The binder covers a patch of β-strand on a DUF4286 family protein from Sphingobacteriaceae, along with the polar loops and helical residues beside it. The strands offer hydrophobic side chains and backbone groups available for hydrogen bonding. The binder is a nanobody (VHH) that reaches this surface through CDR2 and CDR3.

Target sequence: MILYNVTIILENEIQIEWLNWMQREQIPAIMGTDCFISSRLLKVVDSPNEGVTYCVQFISDSIQKLNEFKEKHEGLLNANTPIEFNNKVVIFPTVMEFIDNQ

Starting nanobody: EVQLVESGGGLVQPGGSLRLSCAASGRTISDYTMAWFRQAPGQEREFVAGIFRVNGIILYADSVRGRFTNSRDNSKNTLYLQMNSLRAEDTAVYYCAASKAKFNTNWYEASAYDYWGQGTLVTVSS

Computed backbone of the complex, before any changes:
Amino acid sequence: MILYNVTIILENEIQIEWLNWMQREQIPAIMGTDCFISSRLLKVVDSPNEGVTYCVQFISDSIQKLNEFKEKHEGLLNANTPIEFNNKVVIFPTVMEFIDNQ
Amino acid sequence: EVQLVESGGGLVQPGGSLRLSCAASGRTISDYTMAWFRQAPGQEREFVAGIFRVNGIILYADSVRGRFTNSRDNSKNTLYLQMNSLRAEDTAVYYCAASKAKFNTNWYEASAYDYWGQGTLVTVSS
């Protein structure tokens, strides 16, 4: 199992709008690529960074599907972002492999 | 306002190395998202490497990952770009850039940066 972890750091003031957009539009768009089997949206508690930090975790059961996402669809992470969030949000994707069977 | 001055460019053979410096004055570089861009003849400026204000993470363009190392020296208020295993396609004018945005959404685009150095020419020629 492969985890495509997207860390998001954003201004406090756009949280409500960003959460609505992320849940209603961006997550469905990424899930619609069929590269991932599930997603999870998390807020980081007590983040040391400026602003508010969230993670969206996309789980793939196939390294081939993750590679397909990165080759064909990774541009969606930035291209779909509404212009009103410009310079109010930044994202950092990280690929992880599950080590523990728990 | 920050002023940026690049140095260290020159002529080098393929497989060689160069180290670029970006000396900053006026403001502390840790207050900015800092990046290296390059521009080859007839092309737009392209992102090479960056270090982000919000979390200190260093990112590289895929074309230079594993060959280039971005670093900073806070005591000298200077960024460095160590370029190894140079190739002909690395020939370009290299620019240091700074963005005053706290959350630089479009960090991969030159238009997202407010302050620029004059550039330093790197020529990789057989």
């Amino acid at each position: 199992m492969i985890l495509y972890n997207v860390t998001i750091i954003l201004e406090n003031e756009i949280q409500i709008e960003w959460l609505n957009w992320m849940q209603r539009e961006q997550i469905p768009a990424i899930m619609g690529t069929d590269c991932f089997i599930s997603s999870r949206l998390l807020k980081v508690v007590d983040s040391p960074n400026e602003g508010v930090t969230y993670c969206v975790q996309f789980i793939s059961d196939s390294i081939q599907k993750l590679n397909e996402f990165k080759e064909k669809h990774e541009g969606l992470l930035n291209a779909n972002t509404p212009i009103e969030f410009n310079n109010k949000v930044v994202i950092f994707p990280t690929v992880m492999e599950f080590i523990d069977n728990q | 306002e920050v002023q940026l001055v690049e140095s260290g460019g020159g002529l080098v053979q393929p497989g060689g190395s160069l180290r670029l410096s970006c000396a900053a004055s006026g403001r502390t570089i840790s207050d900015y998202t800092m990046a290296w861009f390059r521009q080859a003849p007839g092309q737009e400026r392209e992102f090479v490497a960056g270090i982000f204000r919000v979390n200190g993470i260093i990112l590289y363009a895929d074309s230079v990952r594993g060959r280039f190392t971005n670093s900073r020296d806070n005591s000298k208020n200077t960024l460095y770009l160590q370029m190894n295993s140079l190739r002909a396609e690395d020939t370009a004018v290299y620019y240091c850039a700074a963005s005053k945005a706290k959350f630089n959404t479009n960090w991969y685009e030159a238009s997202a940066y407010d302050y620029w150095g004059q550039g330093t020419l790197v020529t990789v020629s057989s």

Numbering is sequential along each chain, without an antibody scheme. All structures and binding effects here are computed and would need testing by experiment. Each round applies replacements to the template, the best design so far.

## Round 1

The p.Asn104Leu/p.Asn106Tyr variant is predicted to bind the target better than the template. In CDR3, Asn106 hydrogen-bonds to target Asn86, whereas the longer tyrosine lies against target Asn78 and Asn86 and bonds to the Asn78 backbone. Binder residue 104 only grazes the target in either form. The tyrosine's reach is a plausible explanation, although neither replacement is isolated. Both are carried forward.

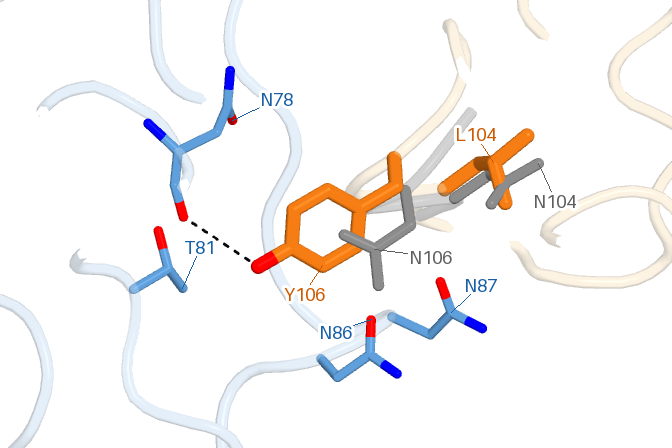
Binder p.Asn104Leu/p.Asn106Tyr near target Asn78, Asn86 and Asn87, with old side chains gray, new ones orange and target residues blue. These views use one predicted model apiece and draw its polar contacts as dashes; the text follows the consensus of the predictions, so the two can differ.

## Round 2

Placed in the template, p.Val54Ile/p.Asn55His/p.Ile57Val seems unfavorable to predicted binding. In CDR2, Val54 rests on target Ile9, but Ile54 merely brushes target Asn49 and Glu50. Binder His55 gains a hydrogen bond to target Asn49 and leaves target Phe92, which binder Val57 now meets. Target Glu50 loses its salt bridge to binder Arg53 and its contact with binder Phe103. The losses may outweigh the gains, and the template stands.

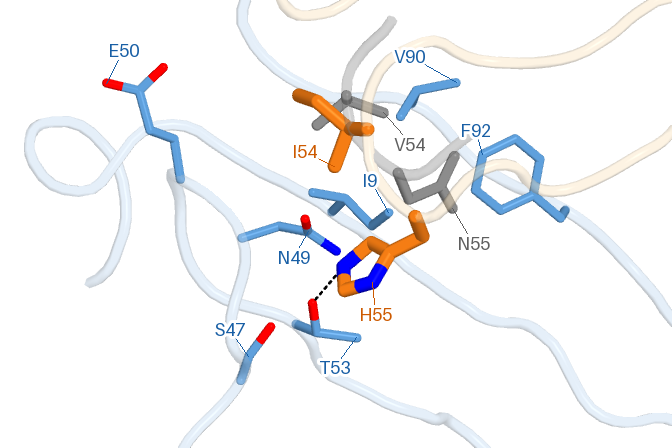
Binder p.Val54Ile/p.Asn55His with target Ile9, Asn49, Glu50 and Phe92.

## Round 3

The replacements p.Val54Leu/p.Asn55Phe make the nanobody bind worse in the model. Binder Leu54 scarcely reaches target Ile9, and Phe55 sits against target Pro48 and Asn49, giving up the asparagine's contacts with target Ile9 and Phe92. The binder's Arg53 salt bridge also disappears. These bulkier side chains appear to fit the strand surface less well, and neither is kept.

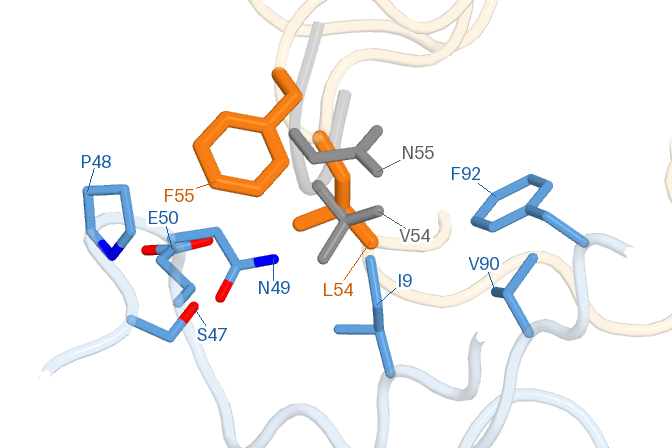
Binder p.Val54Leu/p.Asn55Phe with target Ile9, Pro48, Asn49 and Phe92.

## Round 4

With p.Val54Ile/p.Ala101Gly/p.Thr105Asn, predicted binding falls far below the template's. The variant cannot be placed reliably on the target. In the template, binder Ala101 touches target Asn87, and binder Thr105 hydrogen-bonds to the backbone of target Asn87 and Val89. Such bonds need precise geometry, which a flexible glycine or a differently shaped asparagine could disturb. The template is retained.

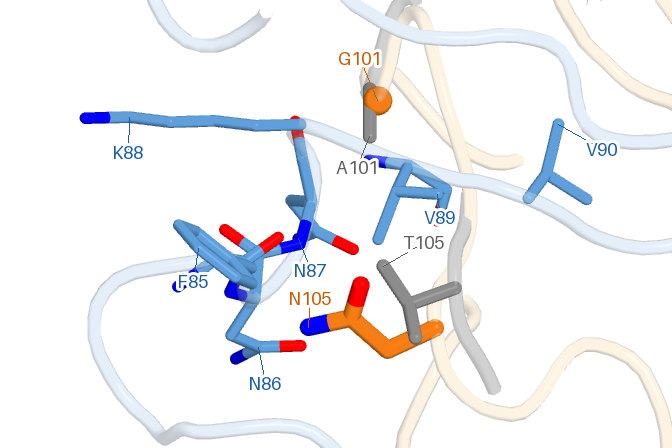
Binder p.Ala101Gly/p.Thr105Asn laid onto the template's pose, near target Asn87 and Val89.

## Round 5

Against this target, the p.Val54Met/p.Ala101Asn variant is a worse predicted binder than the template. Binder Met54 keeps target Ile9 and adds Val90 and Phe92, while binder Asn101 still touches target Asn87. However, the binder's Arg53, Asn55 and Phe103 lose interactions with target Glu50, Ile9 and Val89, respectively. Methionine may gain its packing at its neighbors' expense. The pair is dropped.

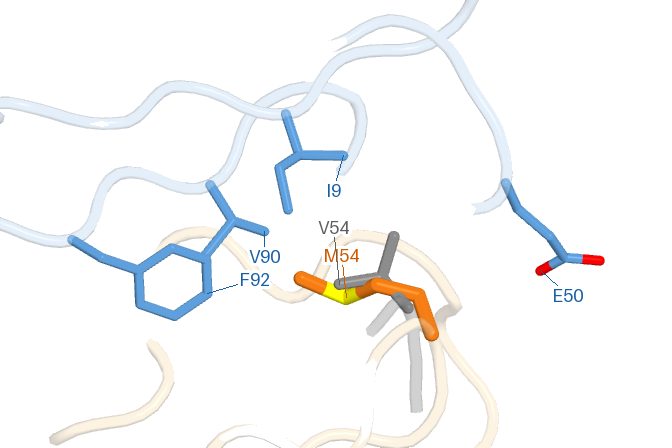
Binder p.Val54Met with target Ile9, Val90 and Phe92.

## Round 6

In the template, p.Phe103Trp/p.Tyr108Leu appears strongly unfavorable to computed binding. No dependable complex emerges. Binder Phe103 normally nestles among target Ile9, Leu10, Glu11, Gly51, Lys88 and their neighbors, where tryptophan may be too large. Leucine also lacks the hydroxyl of binder Tyr108, a residue that hydrogen-bonds to target Asn78. Neither replacement is kept.

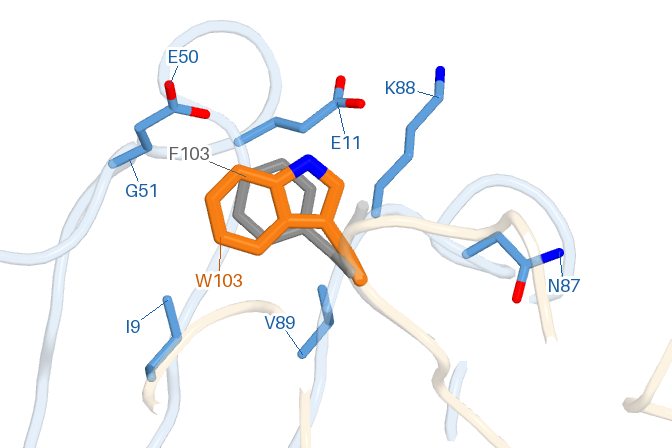
Binder p.Phe103Trp with target Ile9, Glu11, Gly51 and Lys88.

## Round 7

The pair p.Phe103Thr/p.Trp107Val is expected to make the nanobody bind much worse. Its position on the target is uncertain. Threonine probably cannot span the strands and loops covered by the ring of binder Phe103. Binder Trp107 only skims target Val90 and Ile91, though it could also support the shape of CDR3. The template is unchanged.

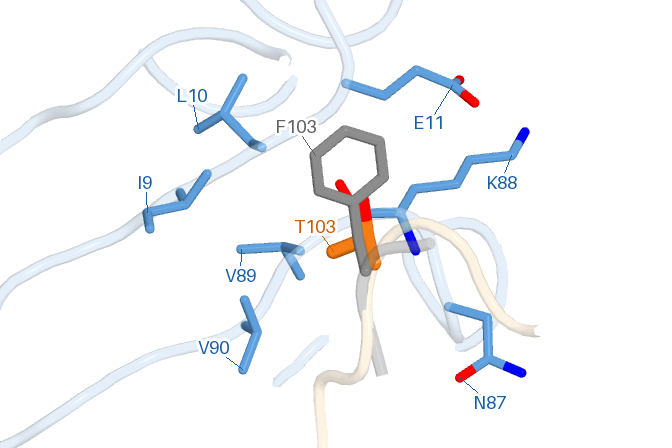
Binder p.Phe103Thr laid onto the template's pose, near target Ile9, Leu10, Glu11 and Lys88.

## Round 8

With p.Phe52Leu/p.Asn55His/p.Ile57Val, the nanobody ranks above the template in predicted binding. Binder Leu52 meets target Val90 as well as Phe92, the phenylalanine's partner. Binder His55 keeps target Ile9 and Asn49 but leaves Phe92, against which binder Val57 and Trp107 now settle. Framework Asp62 forms a salt bridge with target Lys70, while target Glu50 loses its bridge to binder Arg53 and its contact with binder Phe103.

Round 2 shares the histidine and valine, so the difference lies in introducing Leu52, keeping Val54, or both. The smaller leucine may let neighboring side chains close around target Phe92. All three replacements enter the template.

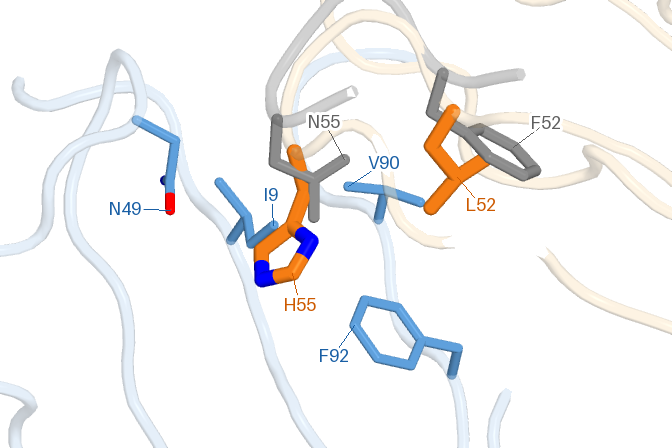
Binder p.Phe52Leu/p.Asn55His with target Ile9, Asn49, Val90 and Phe92.

## Round 9

The p.Leu52Ala/p.Leu104Val variant is modelled as a far worse binder than the template. It has no trustworthy bound arrangement. Alanine is probably too short to replace binder Leu52 against target Val90 and Phe92. Binder Leu104 makes only glancing contact, so the interface says little about its part. Both leucines stay.

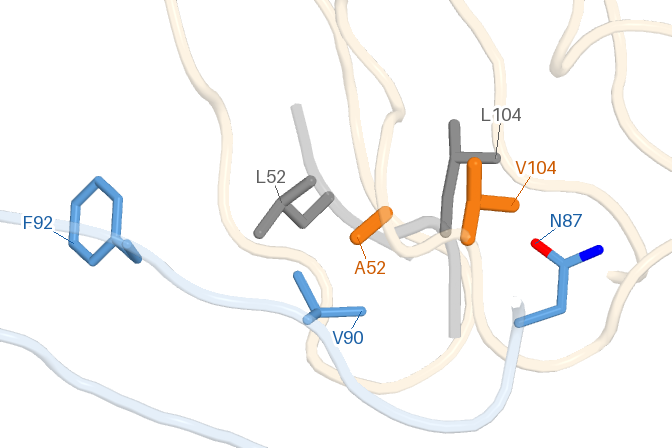
Binder p.Leu52Ala/p.Leu104Val with target Asn87, Val90 and Phe92.

## Round 10

Introducing p.Phe103Gly/p.Tyr106Asn/p.Tyr108Asp seems highly unfavorable to predicted binding. The model finds no convincing placement. CDR3 loses the ring that lies between target Ile9 and Lys88, along with the tyrosines that meet target Asn78. Small or polar substitutes presumably leave too little surface for packing, and they are discarded.

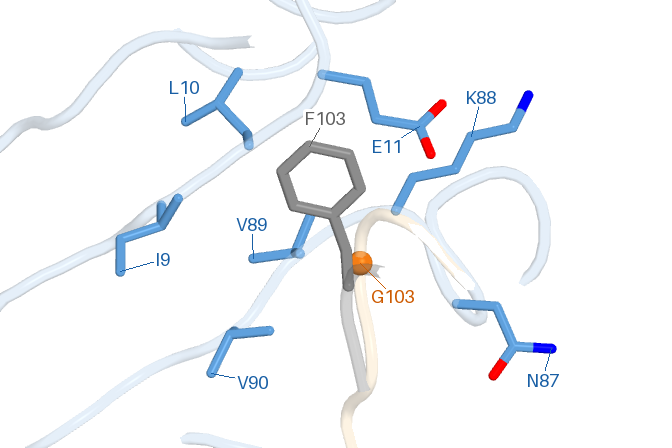
Binder p.Phe103Gly with target Ile9, Leu10, Glu11 and Lys88.

## Round 11

The set p.Leu104Phe/p.Thr105Val/p.Tyr106Gly makes computed binding much worse. The bound geometry is unresolved. Valine resembles binder Thr105 in shape but has no hydroxyl to offer the backbone of target Asn87 and Val89. Glycine removes the packing of binder Tyr106 against target Asn78 and Asn86. Either loss, or the phenylalanine's bulk, could be responsible. The template stands.

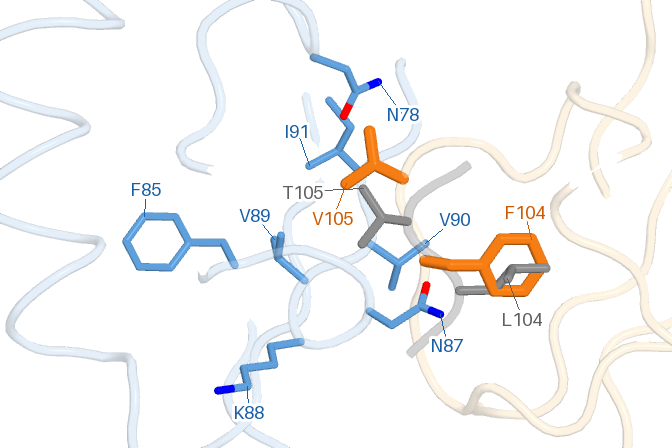
Binder p.Leu104Phe/p.Thr105Val laid onto the template's pose, near target Asn87, Val89 and Val90.

## Round 12

With p.Val57Ile/p.Tyr106Asn, the nanobody is expected to rank far below the template as a binder. Both replacements restore starting residues. Binder Ile57 still touches target Phe92, but Asn106 only brushes target Asn86 and Asn87, without the tyrosine's packing. The binder's Asp62, Trp107 and Tyr108 also lose their interactions with target Lys70, Phe92 and Asn78, respectively. This suggests that Tyr106 helps seat the wider interface, although Val57 may contribute. Neither reversion is kept.

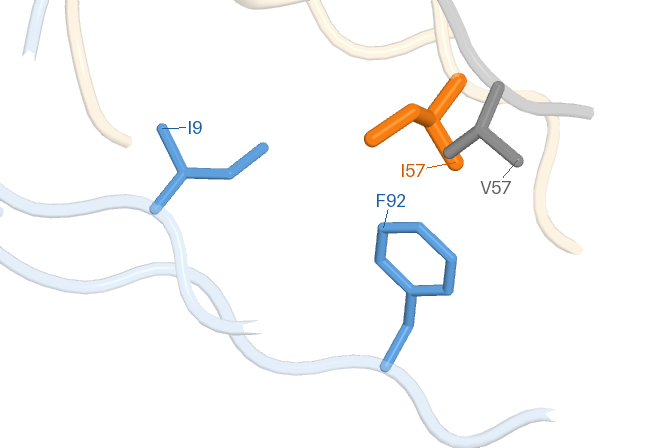
Binder p.Val57Ile with target Ile9 and Phe92.

## Round 13

For this target, the p.Val54Thr/p.Leu104Ile variant is a much poorer predicted binder than the template. No reliable binding mode appears. Threonine brings a hydroxyl to the nonpolar contact between binder Val54 and target Ile9, and isoleucine adds branching beside the CDR3 backbone. The contacts do not explain so large an effect from such modest changes. The variant is set aside.

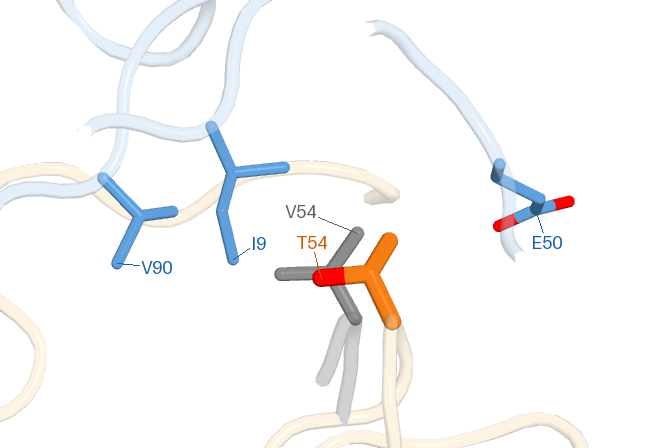
Binder p.Val54Thr with target Ile9, Glu50 and Val90.

## Round 14

Added to the template, p.Val57Glu/p.Ala101Ile looks very unfavorable to modelled binding. The complex is too uncertain to interpret. Glutamate would put a charge where binder Val57 lies against target Phe92, and burying it would be costly. Isoleucine may crowd the spot where binder Ala101 grazes target Asn87. Neither is adopted.

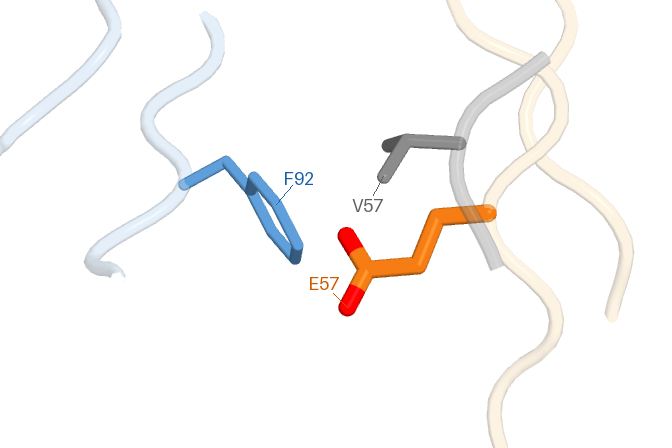
Binder p.Val57Glu with target Phe92.

## Round 15

Together, p.Phe103Tyr/p.Thr105Lys/p.Tyr108Glu make the nanobody bind far worse in the prediction. It takes no well-defined position. The site of binder Phe103 may not accept an added hydroxyl, and a long, charged lysine is unlikely to mimic threonine against the target backbone. Glutamate may also forfeit the hydrogen bond from binder Tyr108 to target Asn78. The template is retained.

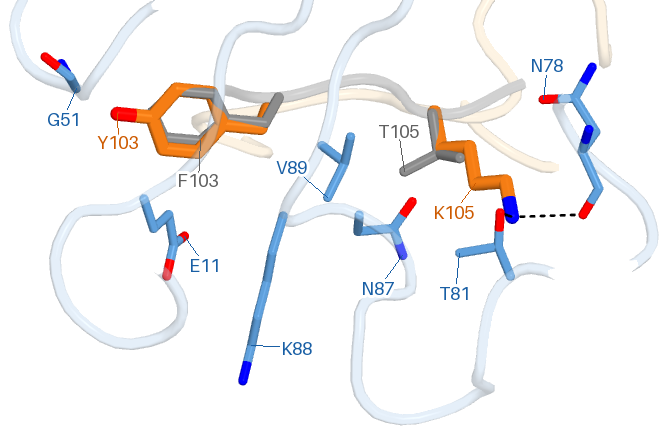
Binder p.Phe103Tyr/p.Thr105Lys with target Glu11, Gly51, Asn87 and Val89.

## Round 16

With p.Leu52Gly/p.Thr105Leu, computed binding ranks far below the template's. No credible interface results. Glycine removes the binder side chain covering target Val90 and Phe92, while leucine puts nonpolar bulk beside the backbone of target Asn87 and Val89. Both binding loops may therefore be compromised, and the pair is dropped.

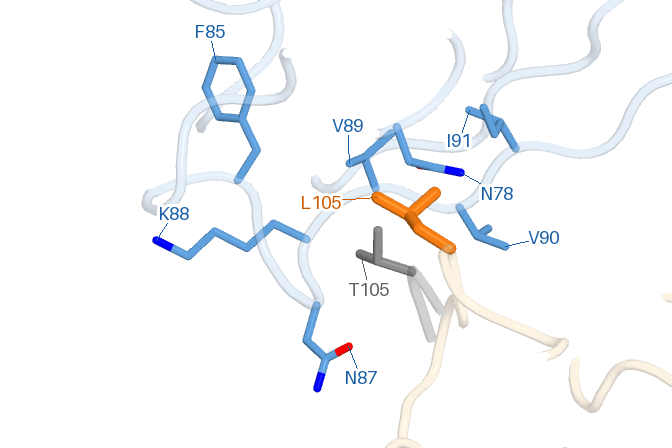
Binder p.Thr105Leu laid onto the template's pose, near target Asn87 and Val89.

## Round 17

The p.Leu59Ala/p.Tyr106Asp/p.Tyr108His variant is predicted to be a much weaker binder than the template. Its orientation remains in doubt. Shortening binder Leu59 probably uncovers part of target Phe92, and aspartate and histidine have less reach than the tyrosines that engage target Asn78. None is carried forward.

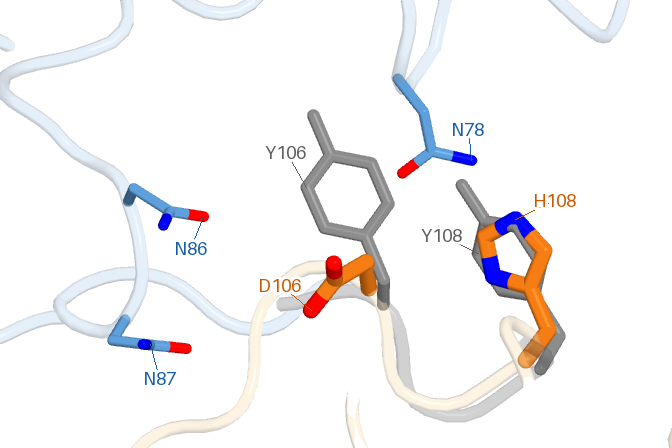
Binder p.Tyr106Asp/p.Tyr108His with target Asn78, Asn86 and Asn87.

## Round 18

Placing p.Arg53Lys/p.Thr105Glu/p.Tyr108Arg in the template seems strongly unfavorable to predicted binding. New contacts cannot be assigned with confidence. Binder Arg53 now hardly meets target Glu50, and lysine preserves its charge. The likelier causes are the long, charged side chains replacing binder Thr105 and Tyr108, neutral partners of the target backbone and target Asn78. The template is unchanged.

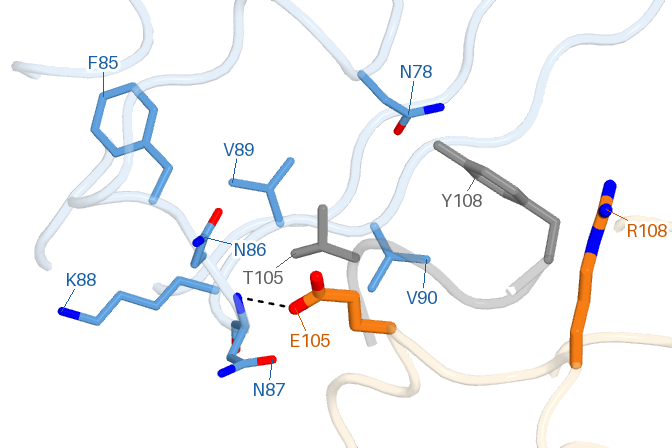
Binder p.Thr105Glu/p.Tyr108Arg with target Asn78, Asn87 and Val89.

## The resulting design

The best design comes from round 8 and carries p.Phe52Leu/p.Asn55His/p.Ile57Val/p.Asn104Leu/p.Asn106Tyr. It is predicted to bind far better than the starting nanobody, with moderate confidence in the modelled interface.

Final nanobody: EVQLVESGGGLVQPGGSLRLSCAASGRTISDYTMAWFRQAPGQEREFVAGILRVHGVILYADSVRGRFTNSRDNSKNTLYLQMNSLRAEDTAVYYCAASKAKFLTYWYEASAYDYWGQGTLVTVSS

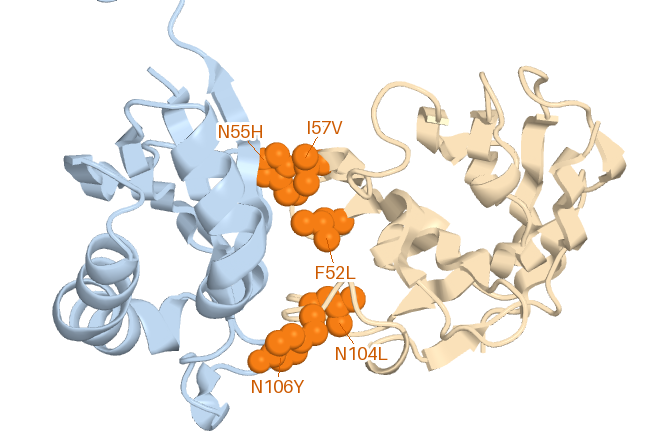
The whole final complex, with the target pale blue, the binder pale orange and side chains that differ from the start as orange spheres.

In CDR2, the predictions favor compact aliphatic side chains over the target's hydrophobic strands. Binder Leu52, Val57 and Leu59 gather around target Phe92, while binder Val54 and the more polar His55 cover target Ile9.

In CDR3, they favor aromatic rings around a small hydrogen-bonding residue. Binder Phe103 lies between target Ile9 and Lys88, and binder Thr105 bonds to the backbone of target Asn87 and Val89. Binder Tyr106 and Tyr108 engage target Asn78, while binder Trp107 meets target Phe92 and the Ile91 backbone. Salt bridges join binder Asp62 to target Lys70 and binder Lys102 to target Glu50, whereas the original bridge from binder Arg53 appears dispensable.

Because the replacements come in groups, preferences at single positions remain inferences. Within that limit, the predictions favor keeping the binder's Val54, Ala101, Phe103, Leu104 and Thr105. They disfavor trimming Leu52 or Leu59, exchanging the CDR3 aromatics for small or charged residues, and placing charge against target Phe92 or the backbone around target Val89.